The target was a protein of the vicinal oxygen chelate (VOC) family from Pseudomonadota. Its site was a largely hydrophobic stretch of β-strands bordered by loops.

Target sequence: MTYTLHHIGIPTDIPQAGERYAAKIGMYTADDLTGPVPIQWHRFEPASPLHPLLRTQPHVAYKVDNLAAAVVGHTVILGPYEPIDDYRVAVIENAGVPVELIETTLSDDELFGPGKNGPKSRVIPLRTSWASAARRRQRCARRAAPVPPGMSV

The starting design was a helical minibinder of 73 residues: GEEEESESGSSQFTRAIEAFLSFLEENYDSFSPRAQQALKRFREFYEQYKNGEISREELQKLADSALFSFFSQ

In silico complex, binder last:
Amino acid sequence: MTYTLHHIGIPTDIPQAGERYAAKIGMYTADDLTGPVPIQWHRFEPASPLHPLLRTQPHVAYKVDNLAAAVVGHTVILGPYEPIDDYRVAVIENAGVPVELIETTLSDDELFGPGKNGPKSRVIPLRTSWASAARRRQRCARRAAPVPPGMSV
Amino acid sequence: GEEEESESGSSQFTRAIEAFLSFLEENYDSFSPRAQQALKRFREFYEQYKNGEISREELQKLADSALFSFFSQ
Repeated sequence: MTYTLHHIGIPTDIPQAGERYAAKIGMYTADDLTGPVPIQWHRFEPASPLHPLLRTQPHVAYKVDNLAAAVVGHTVILGPYEPIDDYRVAVIENAGVPVELIETTLSDDELFGPGKNGPKSRVIPLRTSWASAARRRQRCARRAAPVPPGMSV
Repeated sequence: GEEEESESGSSQFTRAIEAFLSFLEENYDSFSPRAQQALKRFREFYEQYKNGEISREELQKLADSALFSFFSQ
């Protein structure tokens, strides 16, 4: 199982510049890439349906190779759910800490995060998974196996 | 002047990391020994970064390694 750090998420009540809005979960997100670790600031509507831990506590987010395997043995507090084809997310609780887990067959360059198509919002290149991806060859050789290109439709 | 410059780069990122570290540190006793060690390492690397002892890229690599250990157990 490969885990690659994606971001640290921090709840806030203060509107941030450049927020994108995810209406279905009542959440605003602003990316802060000025430091060495990617930060997402999350602001929540009072009616947000998200678990209280997610709305009140920091979390860490990882990309994983296999979401179903990654959640085994953990308490799942959100999802799994699939906001778009071939892009699945879940949040587990690990020792009181929310941990977001992301599985996608789409490249980070094709997607701009789970909050909808922010226009080329900054998907931070993941560090070690790129070595594995370098062997992907043409996207039609490997990742095409499942339902590869949402772009076919 | 100098006050603006000295604190500008750390304001929002520092607040985020301090909130994250403080949250984890409040739950310290709930973590496995491996996770406790990883948290201590991450705090040390972050303090070194604040003091200018390690670079931005160094913290990024070290934080990734430390947080992975924390998450895995």

The binder's first helix laid F13, A16, F20 and F23 across the site, while its third ran from the target's G35–P36 loop to the target's Y3 and Y62. All structures and binding effects described here were computed, not measured. Each mutant was made from, and compared with, the best design so far, called the baseline.

The first mutant carried D64→Q in the third helix, where the aspartate only grazed the target's L5. Its predicted affinity was higher than that of the starting design. Q64 lay against the target's T4 and L5 and hydrogen-bonded to the backbone of Y3. Glutamine is longer, uncharged and able to donate a hydrogen bond, which probably suited this strand better. The mutant became the baseline.

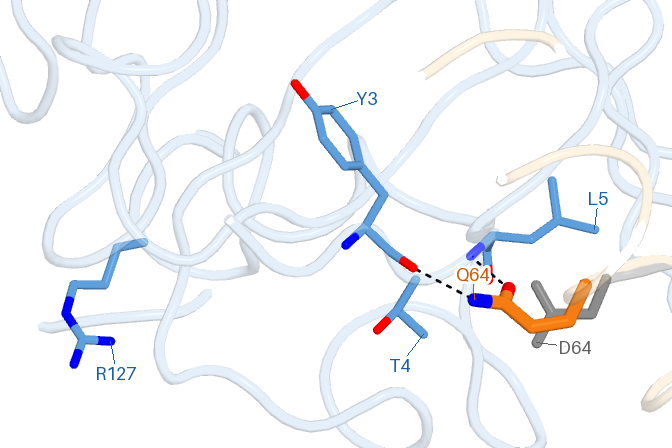
D64→Q near the target's Y3, T4 and L5, with the old side chain in gray, the new one in orange and target residues in blue. Dashes in these pictures mark polar contacts in a single prediction; the text counts only contacts that most of the models share.

Next came A16→V, R56→Y and F71→E together. A16 had sat against the target's I10, I39 and W41, R56 had hydrogen-bonded to the backbone of its T34 and G35, and F71 had covered its V60, Y62 and V99. Predicted affinity worsened sharply. No reliable bound arrangement emerged, and the edits were dropped. Crowding at 16, lost hydrogen bonds at 56 or a charge on a nonpolar patch at 71 could each have been responsible.

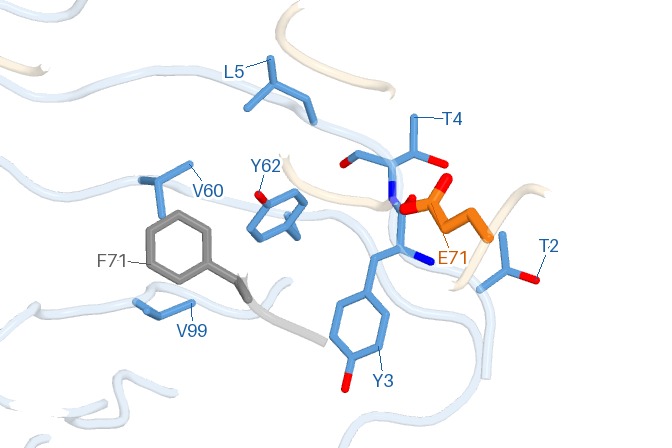
F71→E, laid onto the earlier pose, near the target's V60, Y62 and V99.

Q73→L altered the binder's last residue, which had only brushed the target's H74 and N94. This binder was predicted to outbind the baseline. L73 settled against the target's Y3, Y62 and V99, while the binder's F71 gave up Y62 and gained a backbone hydrogen bond to the target's N94. The leucine apparently gave the tail a hydrophobic anchor, and it was kept.

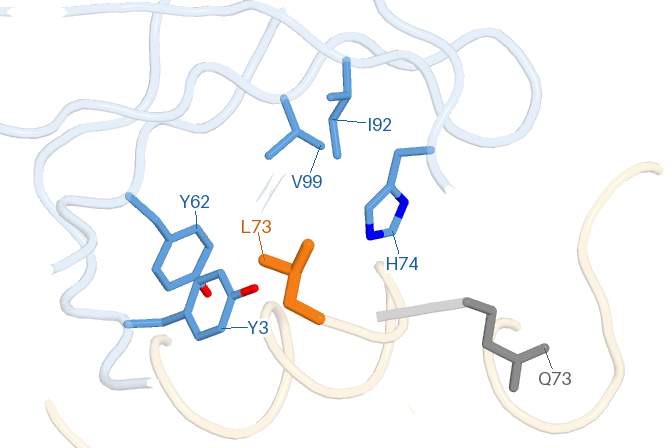
Q73→L, with the old binder laid onto the new pose, near the target's Y3, Y62 and V99.

A19→Y was paired with F71→S. A19, in the first helix, had scarcely reached the target's I10, whereas F71 rested on its V60, N94, V97 and V99. Swapping in the pair left a weaker binder in the prediction. Y19 reached the target's I10, P11 and P58, but S71 moved to its Y3 and Y62, and the binder's L73 lost its anchorage. Uncovering the valines may have outweighed anything the tyrosine added. Neither edit was retained.

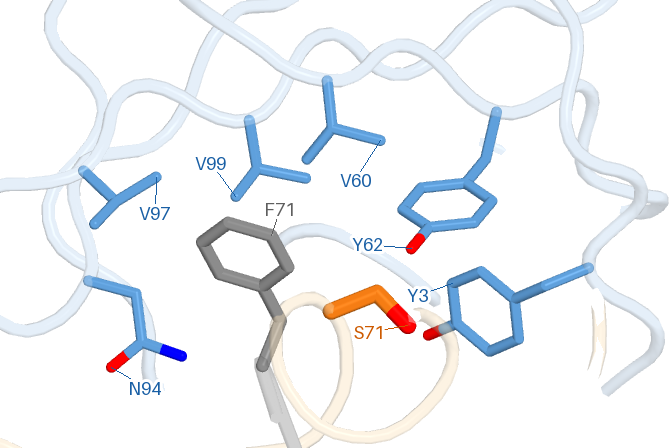
F71→S near the target's Y3, V60, Y62, V97 and V99.

F20→W enlarged a first-helix ring that nestled among the target's I8, I10, P58 and V60. The modelled affinity was far lower than the baseline's. The complex could not be placed with confidence, which suggested that a space fitting phenylalanine had no room for the larger indole. F20 stayed.

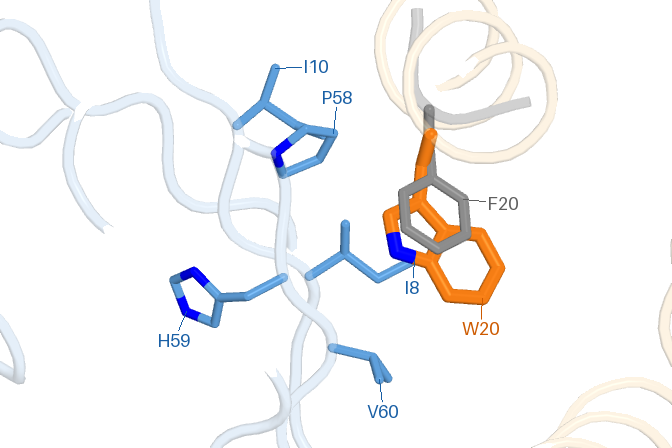
F20→W near the target's I8, I10, P58 and V60.

The next mutant combined S6→Y, Q12→R and S65→E. Neither serine had a lasting contact with the target, while Q12, in the first helix, hydrogen-bonded to the target's Q16 and leaned on its W41. Computed affinity improved. R12 lay against the target's D32, a plausible partner for a positive charge, and Y6 and E65 made no consistent contact. Some contacts elsewhere lapsed, including that of the binder's L73 with the target's V99. The gain could not be assigned to one edit, and all three entered the baseline.

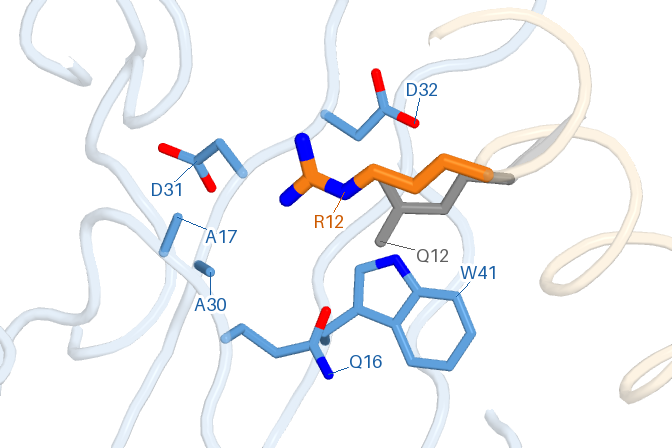
Q12→R near the target's Q16, D32 and W41.

L73→P replaced the terminal leucine that rested on the target's Y3 and Y62. This binder was expected to underperform the baseline. P73 found no regular partner, and the binder's F71 shifted away from the target's V60 and N94 toward its Y3 and L101. Short, rigid proline probably could not reach the tyrosines as leucine had, so L73 remained.

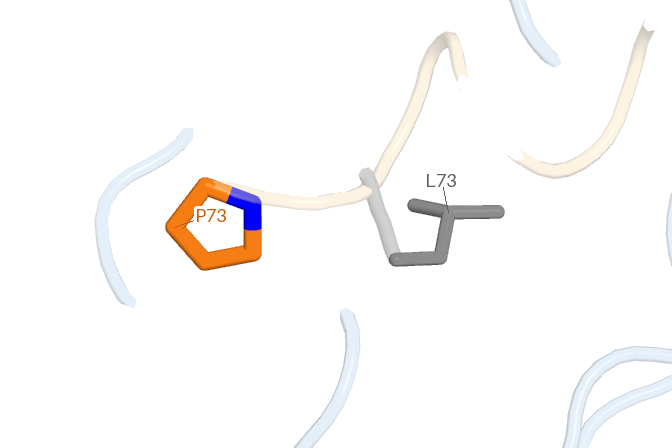
L73→P, with the old binder laid onto the new pose and no target residue near enough to be drawn.

L67→Y and F68→M changed neighbors in the third helix that touched the target's L5 and Y3, respectively. Swapping them in gave a much weaker predicted binder. With no trustworthy pose, the cause stayed uncertain, though a bulky, hydroxyl-bearing ring may have fitted poorly in the leucine's place. Both edits were discarded.

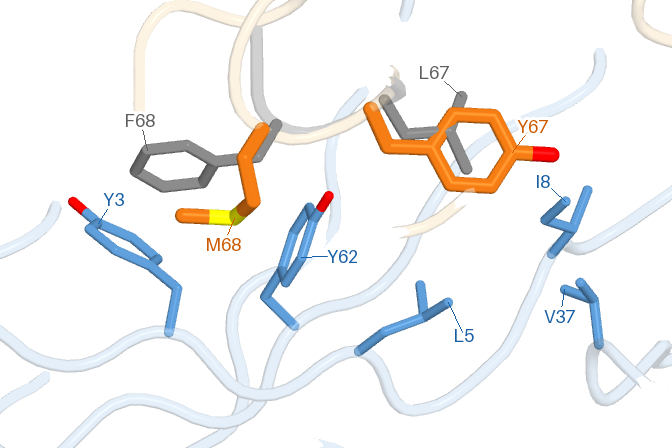
L67→Y and F68→M near the target's Y3, L5 and Y62.

Q60→Y changed a third-helix residue lying against the target's P36. The mutant's affinity appeared higher than the baseline's in the models. Y60 reached the target's L5, touching it and hydrogen-bonding to its backbone, while the binder's Q64 regained a backbone hydrogen bond to the target's Y62. Tyrosine likely suited this spot because it offered both a ring for nonpolar contact and a hydroxyl for the strand backbone. It was carried forward.

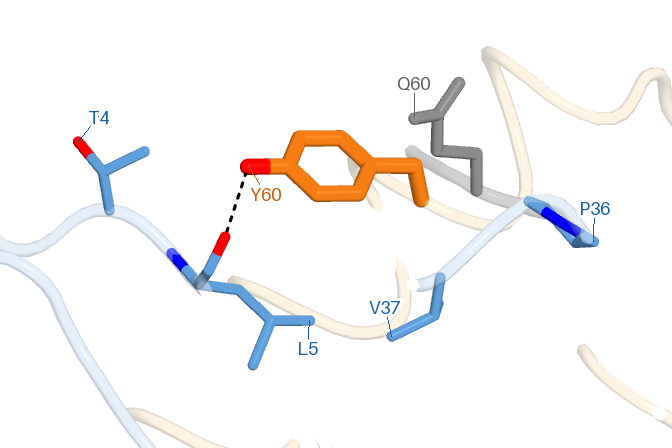
Q60→Y near the target's T4, L5 and P36.

F71→L trimmed the side chain covering the target's V60, V97 and V99. Predicted affinity was roughly maintained. L71 touched the same valines and kept the backbone hydrogen bond to the target's N94, so the patch seemed to need hydrophobic bulk more than an aromatic ring. With nothing clearly gained, the baseline kept F71.

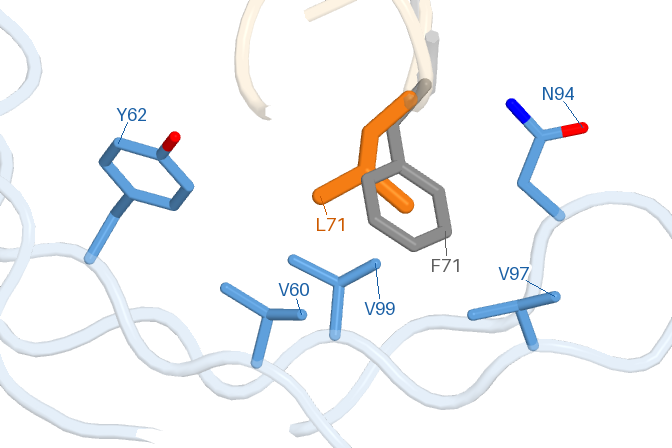
F71→L near the target's V60, N94, V97 and V99.

I17→A and F31→V shrank two residues at the margin of the interface. I17, in the first helix, had skimmed the target's I8 and I39, and F31, in a loop, its A95 and V97. The binder was predicted to be about a match for the baseline. A17 lost touch, V31 still grazed the target's A95, and the binder's G9 lost a backbone hydrogen bond to the target's T34. Such light contacts apparently contributed little. The baseline was unchanged.

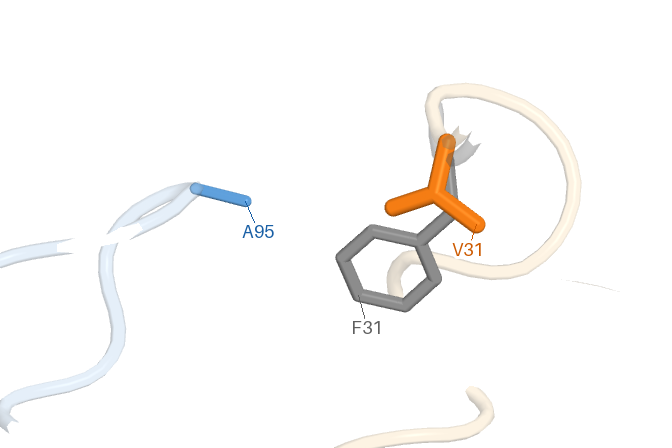
F31→V, with the old binder laid onto the new pose, near the target's A95.

R12→I replaced the arginine lying against the target's D32. Swapping in isoleucine weakened the modelled binding. I12 hardly reached D32, and a short, branched hydrocarbon could offer neither charge nor hydrogen bonds to this polar edge of the site, which probably explained the loss. R12 was retained.

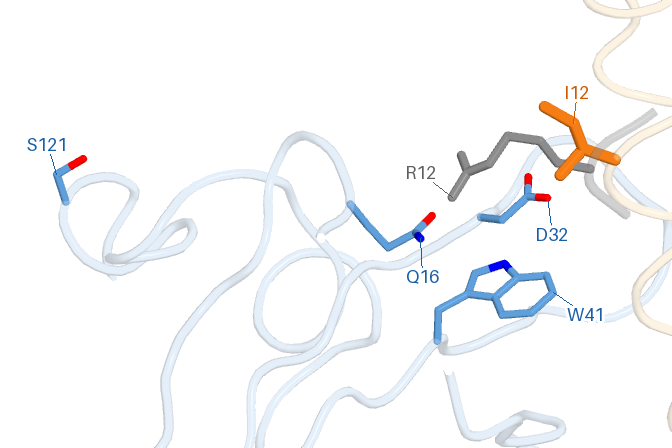
R12→I near the target's Q16, D32 and W41.

L59→F and F68→T both fell in the third helix. L59 had touched the target's P36, while F68 had leaned on its Y3 and made a backbone hydrogen bond to its Y62. The mutant's computed affinity was higher than the baseline's. F59 spread across the target's P36 and V37, and T68 gave up Y3 but kept the hydrogen bond. The binder's L67 and F71 also gained contacts with the target's V60 and Y62, respectively. Better coverage of the loop, a resettled helix or both may have helped, and the pair became part of the baseline.

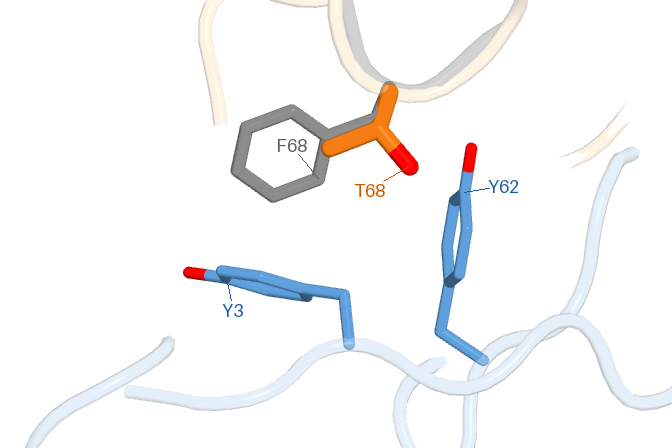
F68→T near the target's Y3 and Y62.

R12→L came with L73→S. In this baseline, R12 hydrogen-bonded to the target's Q16, and L73 lay on its Y3 and Y62. Predicted affinity worsened. L12 touched the target's D32 and W41 but lacked the hydrogen bond, and S73 made no persistent contact. Both changes echoed earlier losses at these positions, though their shares could not be separated. Neither was kept.

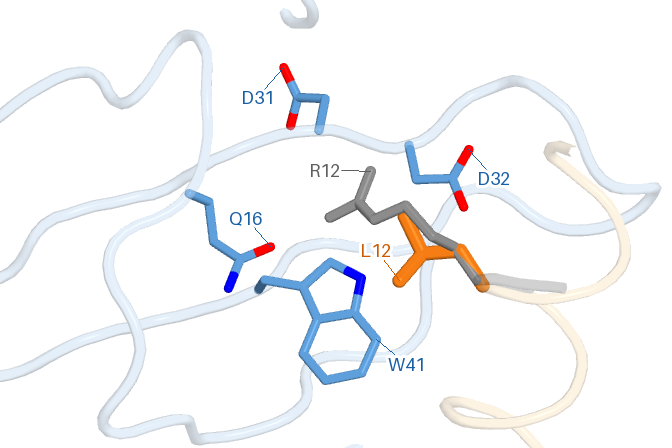
R12→L near the target's Q16, D32 and W41.

F71→K put a charge in place of the ring seated among the target's V60, Y62, N94, V97 and V99. In the prediction, this binder fell short of the baseline. K71 kept the backbone hydrogen bond to the target's N94 but left the valines for its Y3, and the binder's L73 lost both tyrosines. A salt bridge between the binder's R12 and the target's D32 did not compensate. As with serine, a polar side chain seemed unable to hold this patch, and F71 stayed.

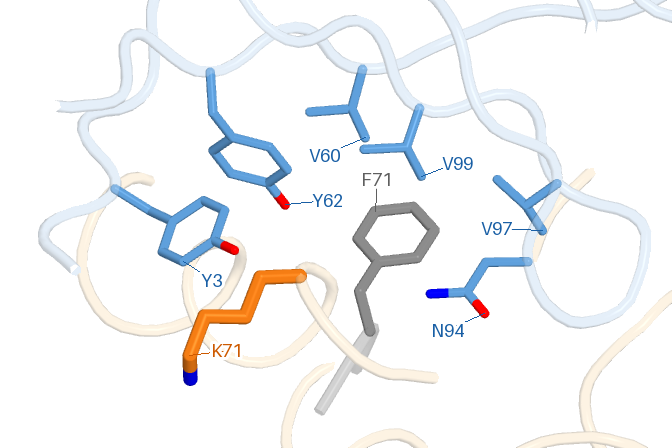
F71→K near the target's Y3, V60, Y62, V97 and V99.

R56→L, E57→Y and L67→H all lay in the third helix. R56 had rested on the target's G35 and P36 and hydrogen-bonded to that loop's backbone, E57 had just brushed its R122, and L67 had touched its L5 and V60. Swapping in all three left a far weaker binder by prediction. No dependable complex was found, and the edits were rejected. Leucine's side chain could not replace arginine's hydrogen bonds, and histidine was probably a poor fit for a hydrophobic seat, but no edit was tested alone.

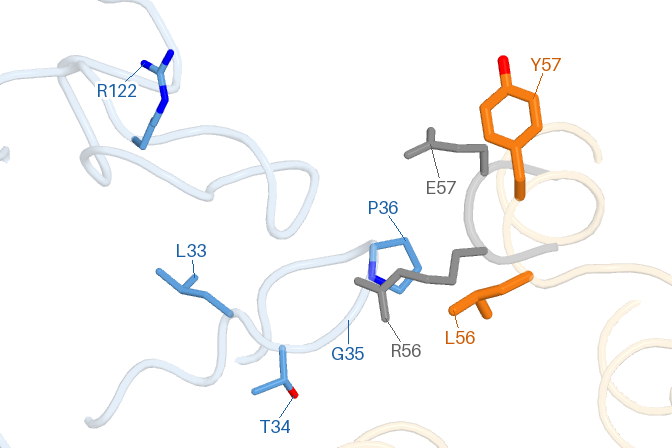
R56→L and E57→Y near the target's T34, G35, P36 and R122.

The best design overall therefore carried S6→Y, Q12→R, L59→F, Q60→Y, D64→Q, S65→E, F68→T and Q73→L. It had a confidently modelled interface and was predicted to bind far better than the starting design.

Final sequence: GEEEEYESGSSRFTRAIEAFLSFLEENYDSFSPRAQQALKRFREFYEQYKNGEISREEFYKLAQEALTSFFSL

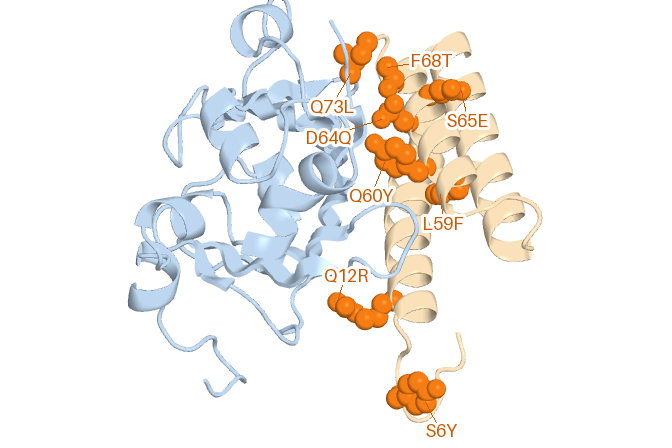
The final complex, with the target in pale blue, the binder in pale orange and the side chains that differ from the start as orange spheres.

The predictions favored a closely fitted hydrophobic core. On the binder, that meant phenylalanine at 20 against the target's I8, P58 and V60, phenylalanine or leucine at 71 over its V60, V97 and V99, and leucine at 73 against its Y3 and Y62. The binder's F13, A16, F23, F59 and L67 completed this surface, although none was varied alone. Around the core, the models preferred long side chains able to hydrogen-bond: tyrosine at 60 and glutamine at 64 for the target's backbone near L5, and arginine at 12 for its Q16 and D32. The binder's R56 held the backbone of the target's T34 and G35 and looked worth preserving, while 17, 31 and 68 seemed to tolerate smaller residues.

The predictions disfavored tryptophan at binder position 20, polar or charged residues at 71, aliphatic residues at 12, and proline or probably serine at 73. Every mutant that replaced R56 or L67 also fared much worse in the models, though always with other edits present.